# Mutating a nanobody against a DUF4160 domain-containing protein

The target was a DUF4160 domain-containing protein from Bacteroidota.

Target sequence: MPEIFRFYGFSFFFYSREHEPIHVHVEGAEGFAKYNYDGNDFVLAISKGLKNNELKKIKFVIDENKDIIISRWKAYFED

Starting nanobody, numbered sequentially along the chain: EVQLLESGGGEVQPGGSLRLSCAASGFTVSSAFMSWYRQAPGKQREWVSIIVQFFPPRYAESVKGRFTISRDNAKNTLYLQMSSLRAEDTAVYYCARVQLAEGPRENSYIAPYWGQGTLVTVKP

The two are predicted to dock like this:
């Protein structure tokens, strides 16, 4: 599973399976989340064990690093 | 267009204090990862501090407890309050808008946008 980056104890990575739309998985100490890219924004698809405050922090990180996440997805899966 | 303009540098005695400012335009500082870097003569630029909304600020070990990063959202301005200054703090200080660097290392950033820098000189 290719990890994109880490920030404040959160790991941001892709799963290497299937022809899914662009997405990012996030794993923290207490749980995980998945955000799907809808062509404009990363939207929460599923979460477990993360508080709303943690999800808000994660979303902010994703939004501010969107171009890197999309660029790495394309480099990994669209070659 | 992203622009960053540092000010507030100058000469100071050891133990003194300065506040650096960075006026930003073309984006909102509160929605960005904002950092200070510095470059001493003959050395590579080094990371000093980062501020990200919703997260506590982080500092390089060499400045921890002496420097404070902050922002004023109404003025769209980033600050670095420096105290207990030492000769080794002499450097050009740069404001930067940053992104996370790829890889497992925390506190690793890419700085696509820089200001022109402001010189801080701590007298011997």
């Amino acid at each position: 599973m290719p990890e994109i980056f880490r920030f404040y104890g959160f790991s941001f990575f892709f799963y290497s399976r299937e022809h899914e739309p662009i997405h990012v998985h996030v794993e923290g100490a207490e749980g995980f989340a998945k955000y799907n890219y809808d062509g404009n924004d990363f939207v929460l698809a599923i979460s477990k064990g993360l508080k709303n405050n943690e999800l808000k922090k994660i979303k902010f990180v994703i939004d501010e690093n969107k171009d890197i996440i999309i660029s790495r997805w394309k480099a990994y899966f669209e070659d | 267009e992203v622009q960053l303009l540092e000010s507030g540098g100058g000469e100071v005695q050891p133990g003194g204090s300065l506040r650096l400012s960075c006026a930003a335009s073309g984006f909102t500082v509160s929605s960005a990862f904002m950092s200070w870097y510095r470059q001493a003569p003959g050395k590579q630029r080094e990371w000093v501090s980062i501020i990200v909304q919703f997260f506590p600020p982080r500092y390089a070990e060499s400045v921890k407890g002496r420097f404070t990063i902050s922002r004023d959202n109404a003025k769209n301005t980033l600050y670095l309050q420096m105290s207990s200054l030492r000769a080794e703090d002499t450097a050009v200080y740069y404001c930067a808008r940053v992104q996370l660097a790829e890889g497992p290392r925390e506190n690793s950033y890419i700085a696509p946008y820089w200001g022109q820098g402001t010189l801080v000189t701590v007298k011997p």

All structures and binding effects described here were predicted by computation, not measured in a laboratory.

Trial 1. With proline in place of Gln53, aspartate in place of Glu106 and proline in place of Ser108, the binder was predicted to bind more poorly than the reference (the best design so far, initially the starting nanobody). Gln53 in CDR2 had rested against target Phe60, and Glu106 in CDR3 against target Arg6, while Ser108 had no lasting contact. The variant could not be placed reliably on the target. Proline restricts the backbone and may have distorted either loop. The mutations were dropped.

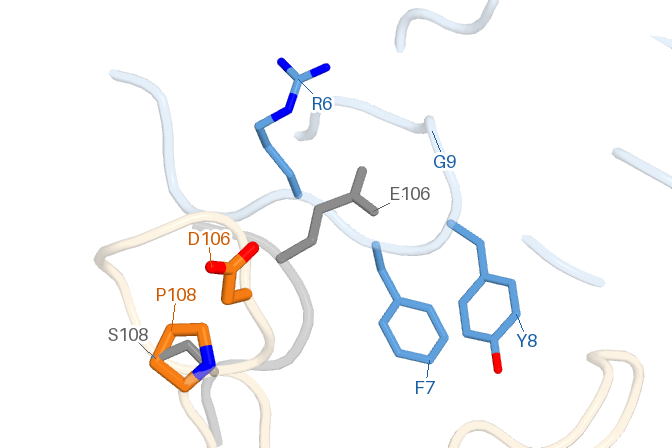
Aspartate in place of Glu106 and proline in place of Ser108 are overlaid on the earlier pose near target Arg6 to Gly9, with old side chains gray, new ones orange and target residues blue. Dashes in these pictures mark polar contacts in a single prediction; the text follows the consensus of the predictions, so the two can differ.

Trial 2. A binder carrying arginine in place of Ser31, aspartate in place of Glu106 and threonine in place of Ser108 matched the reference in predicted binding. Arg31 leaned on target Phe60, which serine had only grazed. Asp106 kept the contact with target Arg6, added Phe7 and Tyr8, and hydrogen-bonded to the backbone of Tyr8 and Gly9. Binder Tyr109 also reached target Phe7, while Thr108 stayed unengaged. These extra contacts brought no clear benefit, and the reference stood.

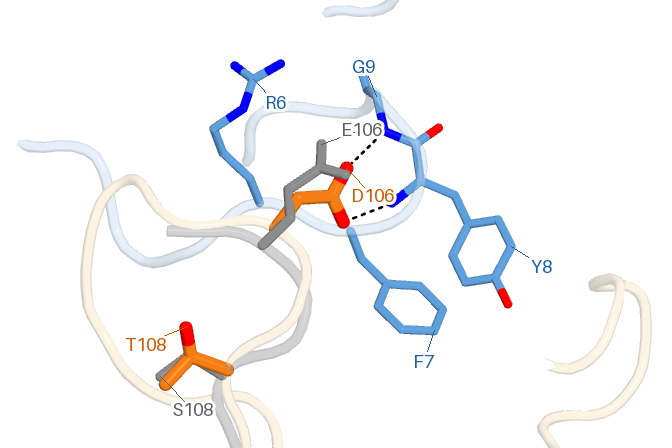
Aspartate in place of Glu106 and threonine in place of Ser108 appear with target Arg6, Phe7, Tyr8 and Gly9.

Trial 3. Binding was modelled for tyrosine in place of Phe33, tryptophan in place of Phe55 and asparagine in place of Pro104, and the result was a large loss. Both binder phenylalanines had lain against target Phe7 and Val61, whereas Pro104 only brushed target Glu3 and Arg6. No dependable pose emerged, and the set was discarded. The hydrophobic patch may have had little room for larger, more polar rings.

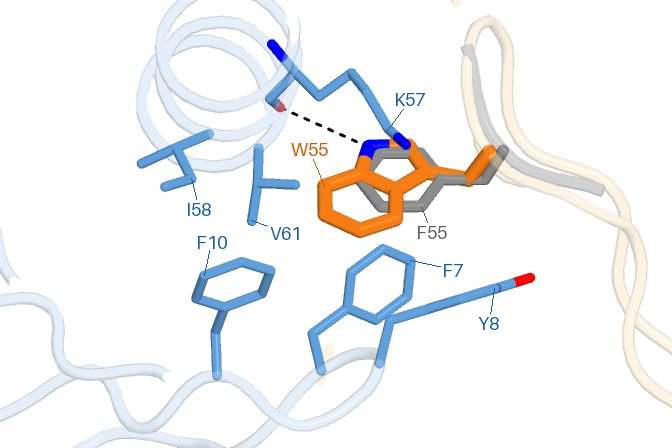
Tryptophan in place of Phe55 is shown with target residues including Phe7, Tyr8, Lys57 and Val61.

Trial 4. With valine in place of Phe55, tyrosine in place of Arg58 and aspartate in place of Glu102, binding was expected to be far poorer. Phe55 had covered target Phe7, Tyr8, Lys57 and Val61, Arg58 had flanked target Tyr8, and Glu102 had formed a salt bridge with target Arg72. The shorter valine and aspartate may have fallen short of those partners, although the variant's placement was too uncertain to tell. The reference was retained.

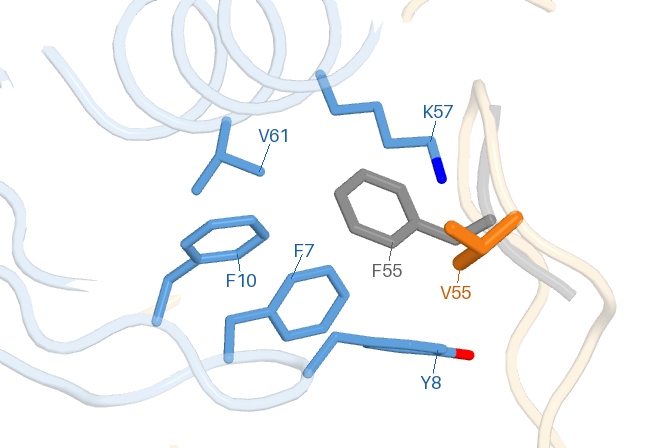
Valine in place of Phe55 is overlaid on the earlier pose beside target Phe7, Tyr8, Lys57 and Val61.

Trial 5. The variant with tyrosine in place of both Phe54 and Phe55, and phenylalanine in place of Gly103, underperformed the reference in computed binding. The tyrosines kept their predecessors' contacts, and Tyr55 added a hydrogen bond to the backbone of target Lys57. Phe103 preserved the backbone bond to target Ile4 and also met Glu3. The contacts did not explain the loss, though burying hydroxyls or giving up glycine's flexibility can be costly. Nothing was kept.

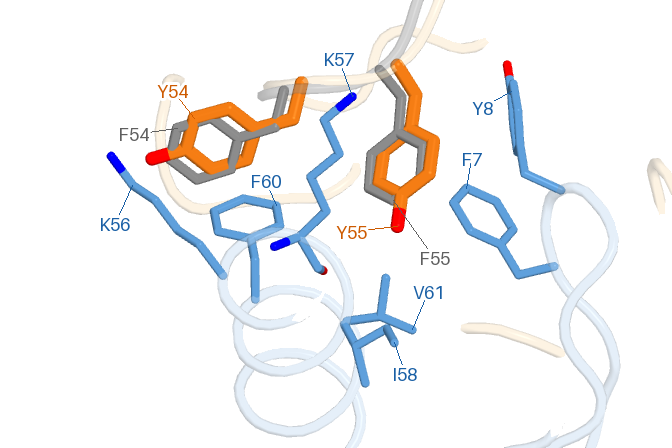
Tyrosines in place of Phe54 and Phe55 appear with target Phe7, Tyr8, Lys56, Lys57, Phe60 and Val61.

Trial 6. For valine in place of Phe33, tyrosine in place of Gln53 and methionine in place of Pro56, the binding prediction was a large loss. Phe33 had spanned target Phe7, Phe60, Val61 and Glu64, Gln53 had touched target Phe60, and Pro56 had held target Tyr8 through packing and a backbone hydrogen bond. The variant had no trustworthy pose and was set aside. Removing a central ring or a loop-stiffening proline could each have contributed.

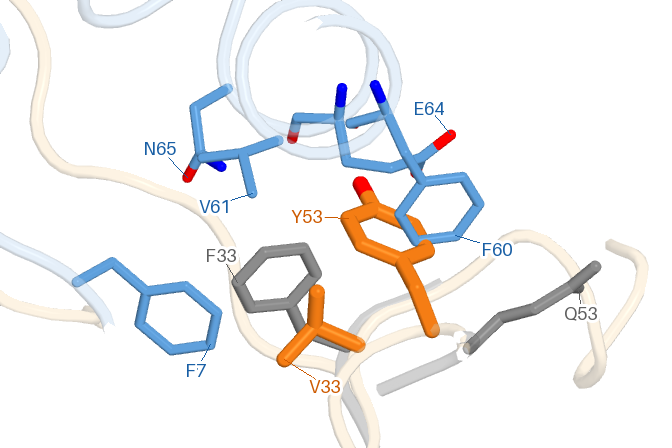
Tyrosine in place of Gln53 and valine in place of Phe33 are overlaid on the earlier pose near target Phe7, Phe60, Val61 and Glu64.

Trial 7. With glutamate in place of Gln53, glutamine in place of Arg58 and tyrosine in place of Ile110, predicted binding was comparable to the reference. Glu53 still met target Phe60, and Gln58 stayed against target Tyr8 while adding a hydrogen bond to it. Position 110 remained without a steady partner. Elsewhere, binder Glu106 bonded to the backbone of target Tyr8, and Asn107 engaged target Arg6 and Phe7. More hydrogen bonds did not amount to a gain, so the reference was unchanged.

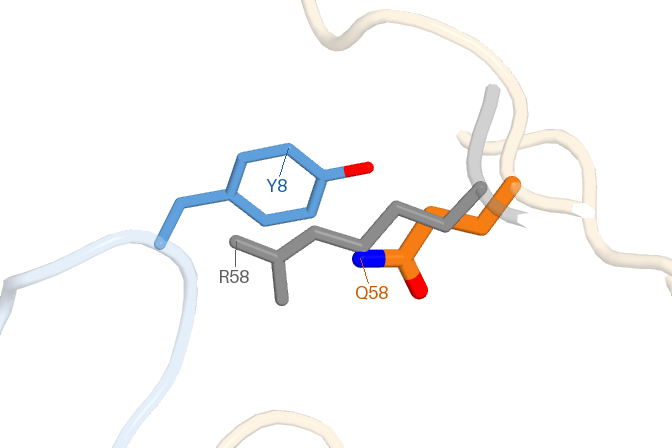
Glutamine in place of Arg58 is shown with target Tyr8.

Trial 8. Carrying only arginine in place of Ser31, the binder equalled the reference in modelled binding. Serine had skimmed target Phe60 and Glu64, whereas arginine formed a salt bridge with Glu64. However, binder Arg97 lost its own bridge to that glutamate. One charge pair had apparently been traded for another, and the mutation was not adopted.

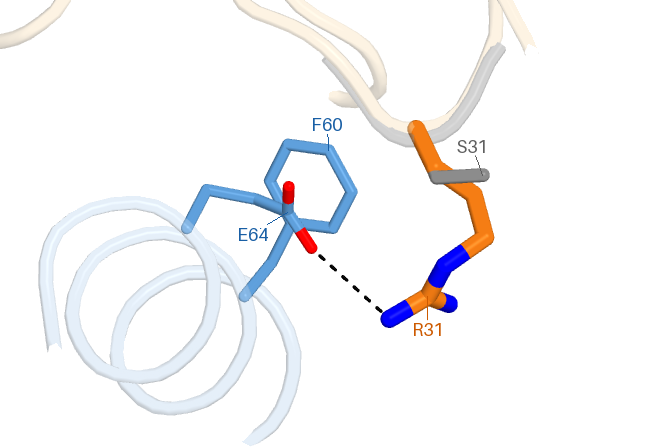
Arginine in place of Ser31 is shown with target Phe60 and Glu64.

Trial 9. Binding was computed for tryptophan in place of Pro57, methionine in place of Leu100 and aspartate in place of Glu102, giving a loss relative to the reference. Pro57 had scarcely reached target Tyr8, but Leu100 had nestled among target Phe5, Phe7 and Asn65, and Glu102 had paired with target Arg72. A more flexible methionine or a shorter acid may have served these sites less well, but without a reliable pose the cause stayed open. All three were dropped.

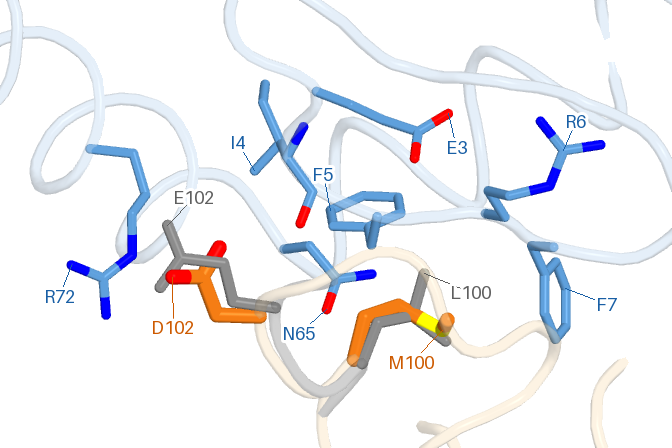
Methionine in place of Leu100 and aspartate in place of Glu102 appear with target Phe5, Phe7, Asn65 and Arg72.

Trial 10. With aspartate in place of Glu106, tyrosine in place of Ile110 and leucine in place of Pro112, binding was predicted to be better, and this variant became the reference. Where glutamate had lain against target Arg6, the shorter Asp106 met target Phe7 and hydrogen-bonded to the backbone of Tyr8 and Gly9, a role well suited to a carboxylate. Binder Tyr109 also settled on target Phe7. Positions 110 and 112 had no steady contact before or after. Because Asp106 had made the same bonds in trial 2 without a gain, it could not take sole credit.

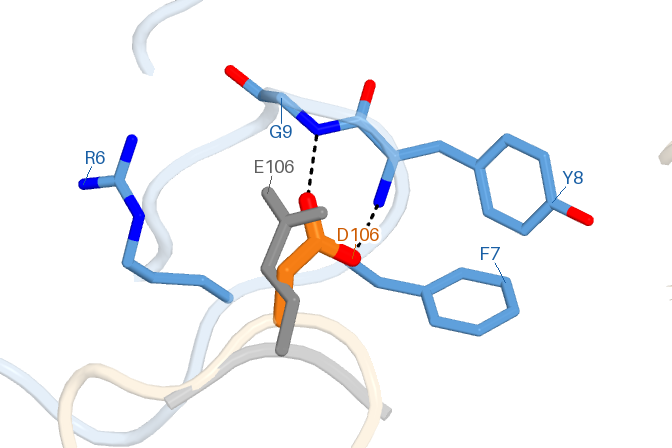
Aspartate in place of Glu106 is shown with target Arg6, Phe7, Tyr8 and Gly9.

Trial 11. A binder with tyrosine in place of Phe33, threonine in place of Gly103 and asparagine in place of Asp106 fell far below the new reference in predicted binding. It could not be positioned with confidence and was discarded. The mutations added a hydroxyl to the ring facing target Phe7 and Val61, branched the residue bonded to target Ile4, and neutralized the acid holding the target's Tyr8 and Gly9 backbone. Any of these might have been responsible.

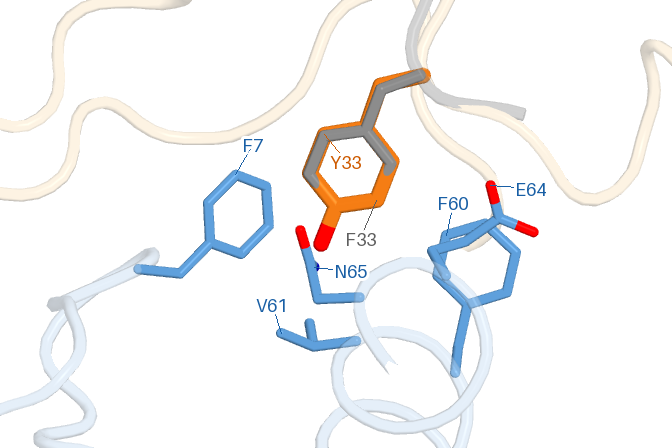
Tyrosine in place of Phe33 appears with target Phe7, Phe60, Val61, Glu64 and Asn65.

Trial 12. For leucine in place of Ser31 and arginine in place of both Phe33 and Gly103, the computed result was a large loss of binding. Ser31 had been marginal, but Phe33 had sat on a largely hydrophobic surface, and Gly103 had paired its backbone with target Ile4. Long, charged side chains plausibly suited neither site, although no credible pose was available to confirm this. The reference stayed.

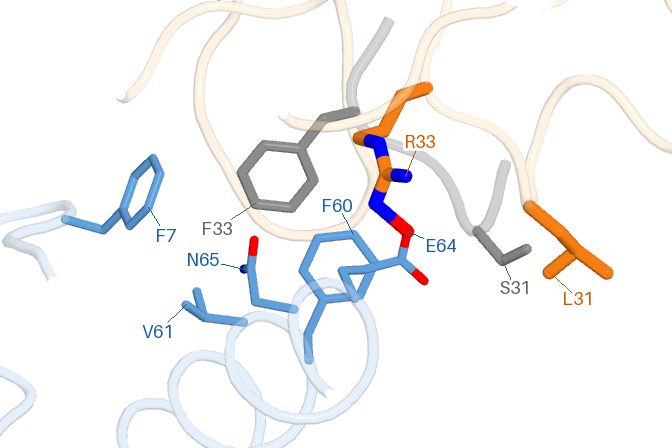
Arginine in place of Phe33 and leucine in place of Ser31 appear with target Phe7, Phe60, Val61 and Glu64.

Trial 13. With histidine in place of Phe33, glutamate in place of Phe55 and valine in place of Glu102, binding was expected to be far weaker. Two rings that had shared target Phe7 and Val61 gave way to polar groups. Glu102 had contacted target Ile68 and Arg72, and valine could not reproduce its salt bridge with the latter. Both kinds of mismatch may have mattered, but the pose was unresolved. The set was rejected.

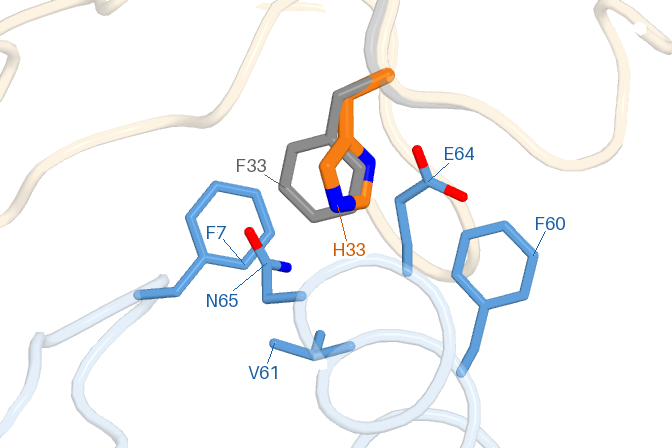
Histidine in place of Phe33 is overlaid on the earlier pose beside target Phe7, Phe60, Val61 and Glu64.

Trial 14. The binder carrying phenylalanine in place of Val29, glutamate in place of Ser30 and arginine in place of Ser31 outperformed the reference in modelled binding, and all three CDR1 mutations were carried forward. Arg31 lay against target Phe60 and Glu64, which serine had only grazed, and formed salt bridges with both Asp63 and Glu64. Neither Phe29 nor Glu30 held a steady contact. Binder Phe33 and Val52 lost touch with target Phe60, and Phe33 with target Val61. Engaging both acids may have distinguished this result from trial 8, but the neighboring mutations and the altered CDR3 could also have contributed.

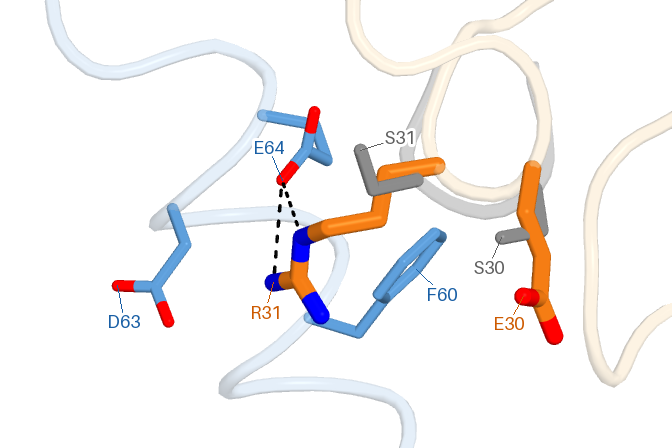
Arginine in place of Ser31 and glutamate in place of Ser30 appear with target Phe60, Asp63 and Glu64.

Trial 15. Binding was modelled for glycine in place of Asn107, and the result was a gain, making this variant the reference. Asparagine had only brushed target Arg6, whereas glycine formed a backbone-to-backbone hydrogen bond with it. Binder Glu102 also shifted its packing from target Ile68 to Ile4. Asn107 had managed the same bond in trial 7, so glycine was not essential for it, but its conformational freedom probably let the loop fit with less strain.

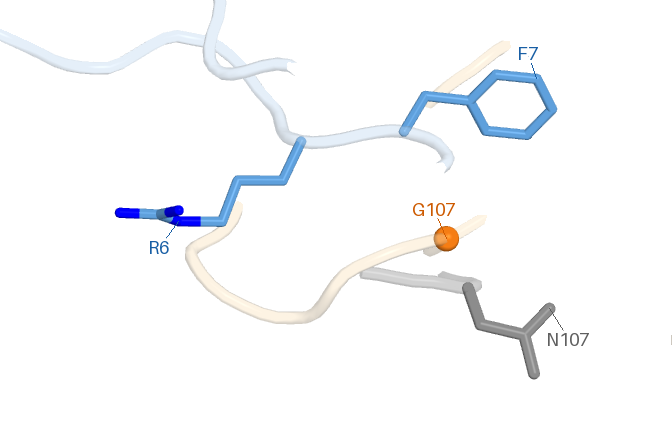
Glycine in place of Asn107 is shown with target Arg6 and Phe7.

Trial 16. With tryptophan in place of Leu100, predicted binding was far poorer. Tryptophan retained leucine's contacts with target Phe5, Phe7 and Asn65 and reached further to Phe12, Val61 and Ile69, while binder Arg31 lost its salt bridge to target Asp63. The bulky ring may have wedged between the target's strand and helix, touching more residues yet fitting less well. Since this mutation was made alone, the loss could be assigned to it, and leucine was kept.

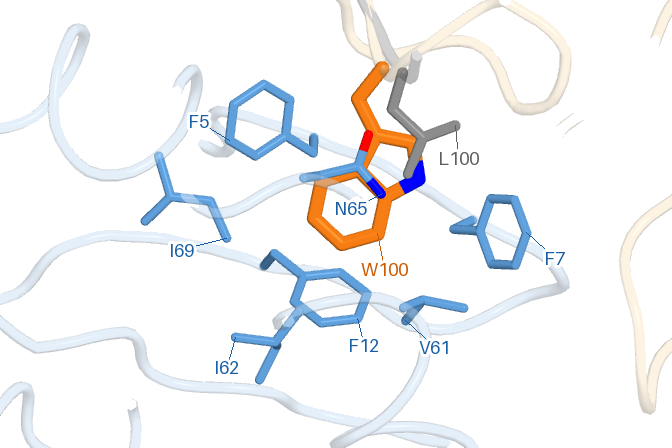
Tryptophan in place of Leu100 appears with target Phe5, Phe7, Phe12, Val61, Asn65 and Ile69.

Trial 17. A variant with serine in place of both Arg31 and Arg105, and histidine in place of Gly107, trailed the reference by a wide margin in computed binding. Ser31 hydrogen-bonded to target Glu64 but could form no salt bridges, and His107 lost the backbone bond to target Arg6. Position 105 remained peripheral. Binder Phe33 and Val52 regained target Phe60, and Asp106 added a bond to the target Phe7 backbone, apparently too little to compensate. The mutations were dropped.

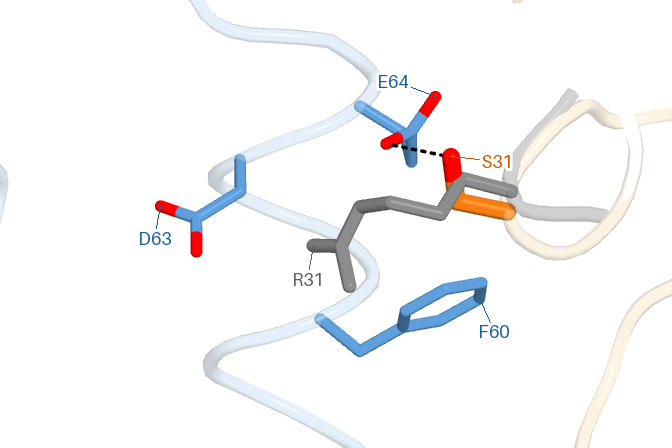
Serine in place of Arg31 is shown with target Phe60, Asp63 and Glu64.

Trial 18. For serine in place of Arg31, proline in place of Asp106 and glycine in place of Ser108, the binding prediction was a large loss. Ser31 again exchanged the salt bridges for a hydrogen bond to target Glu64, and position 108 stayed unengaged. Pro106 gave up aspartate's hold on target Arg6 through Gly9, while binder Gly103 and Gly107 lost their backbone bonds to target Ile4 and Arg6. This suggested that a whole stretch of CDR3 had been displaced. The reference stood.

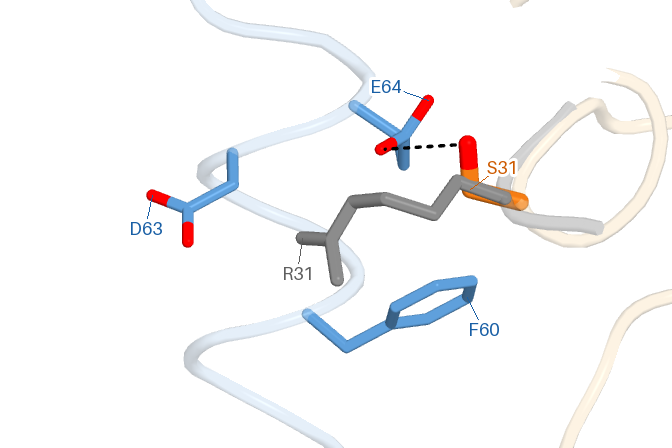
Serine in place of Arg31 appears beside target Phe60, Asp63 and Glu64.

The best design overall came from trial 15. It combined Phe29, Glu30, Arg31, Asp106, Gly107, Tyr110 and Leu112, had a confidently modelled interface, and was predicted to bind far better than the starting nanobody.

Final sequence: EVQLLESGGGEVQPGGSLRLSCAASGFTFERAFMSWYRQAPGKQREWVSIIVQFFPPRYAESVKGRFTISRDNAKNTLYLQMSSLRAEDTAVYYCARVQLAEGPRDGSYYALYWGQGTLVTVKP

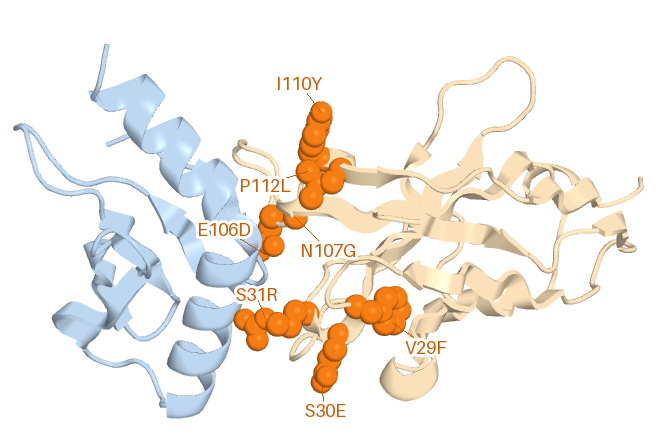
The whole final complex shows the target in pale blue and the binder in pale orange, with side chains that differ from the start as orange spheres.

Against this target, the predictions favored a hydrophobic center built around target Phe7. Binder Phe33 and Phe55 supplied plain aromatic rings, and Leu100 a medium-sized aliphatic side chain beside target Phe5 and Asn65. Binder Phe54 covered target Lys57 and Phe60, and Pro56 held target Tyr8. Complementary charges flanked this center, with binder Arg31 facing target Asp63 and Glu64, and binder Glu102 facing target Arg72. Along the target backbone from Ile4 to Gly9, the favored CDR3 offered flexible glycines at 103 and 107 and a short acid at 106.

The clearest thing to avoid was tryptophan at binder position 100. Every variant that replaced Phe33, Phe55, Glu102 or Gly103, or introduced a proline, was also predicted to bind worse, although each carried other mutations too. Extra contacts alone were a poor guide, and the predictions favored keeping the hydrophobic center intact while refining the charge pairs and backbone hydrogen bonds around it.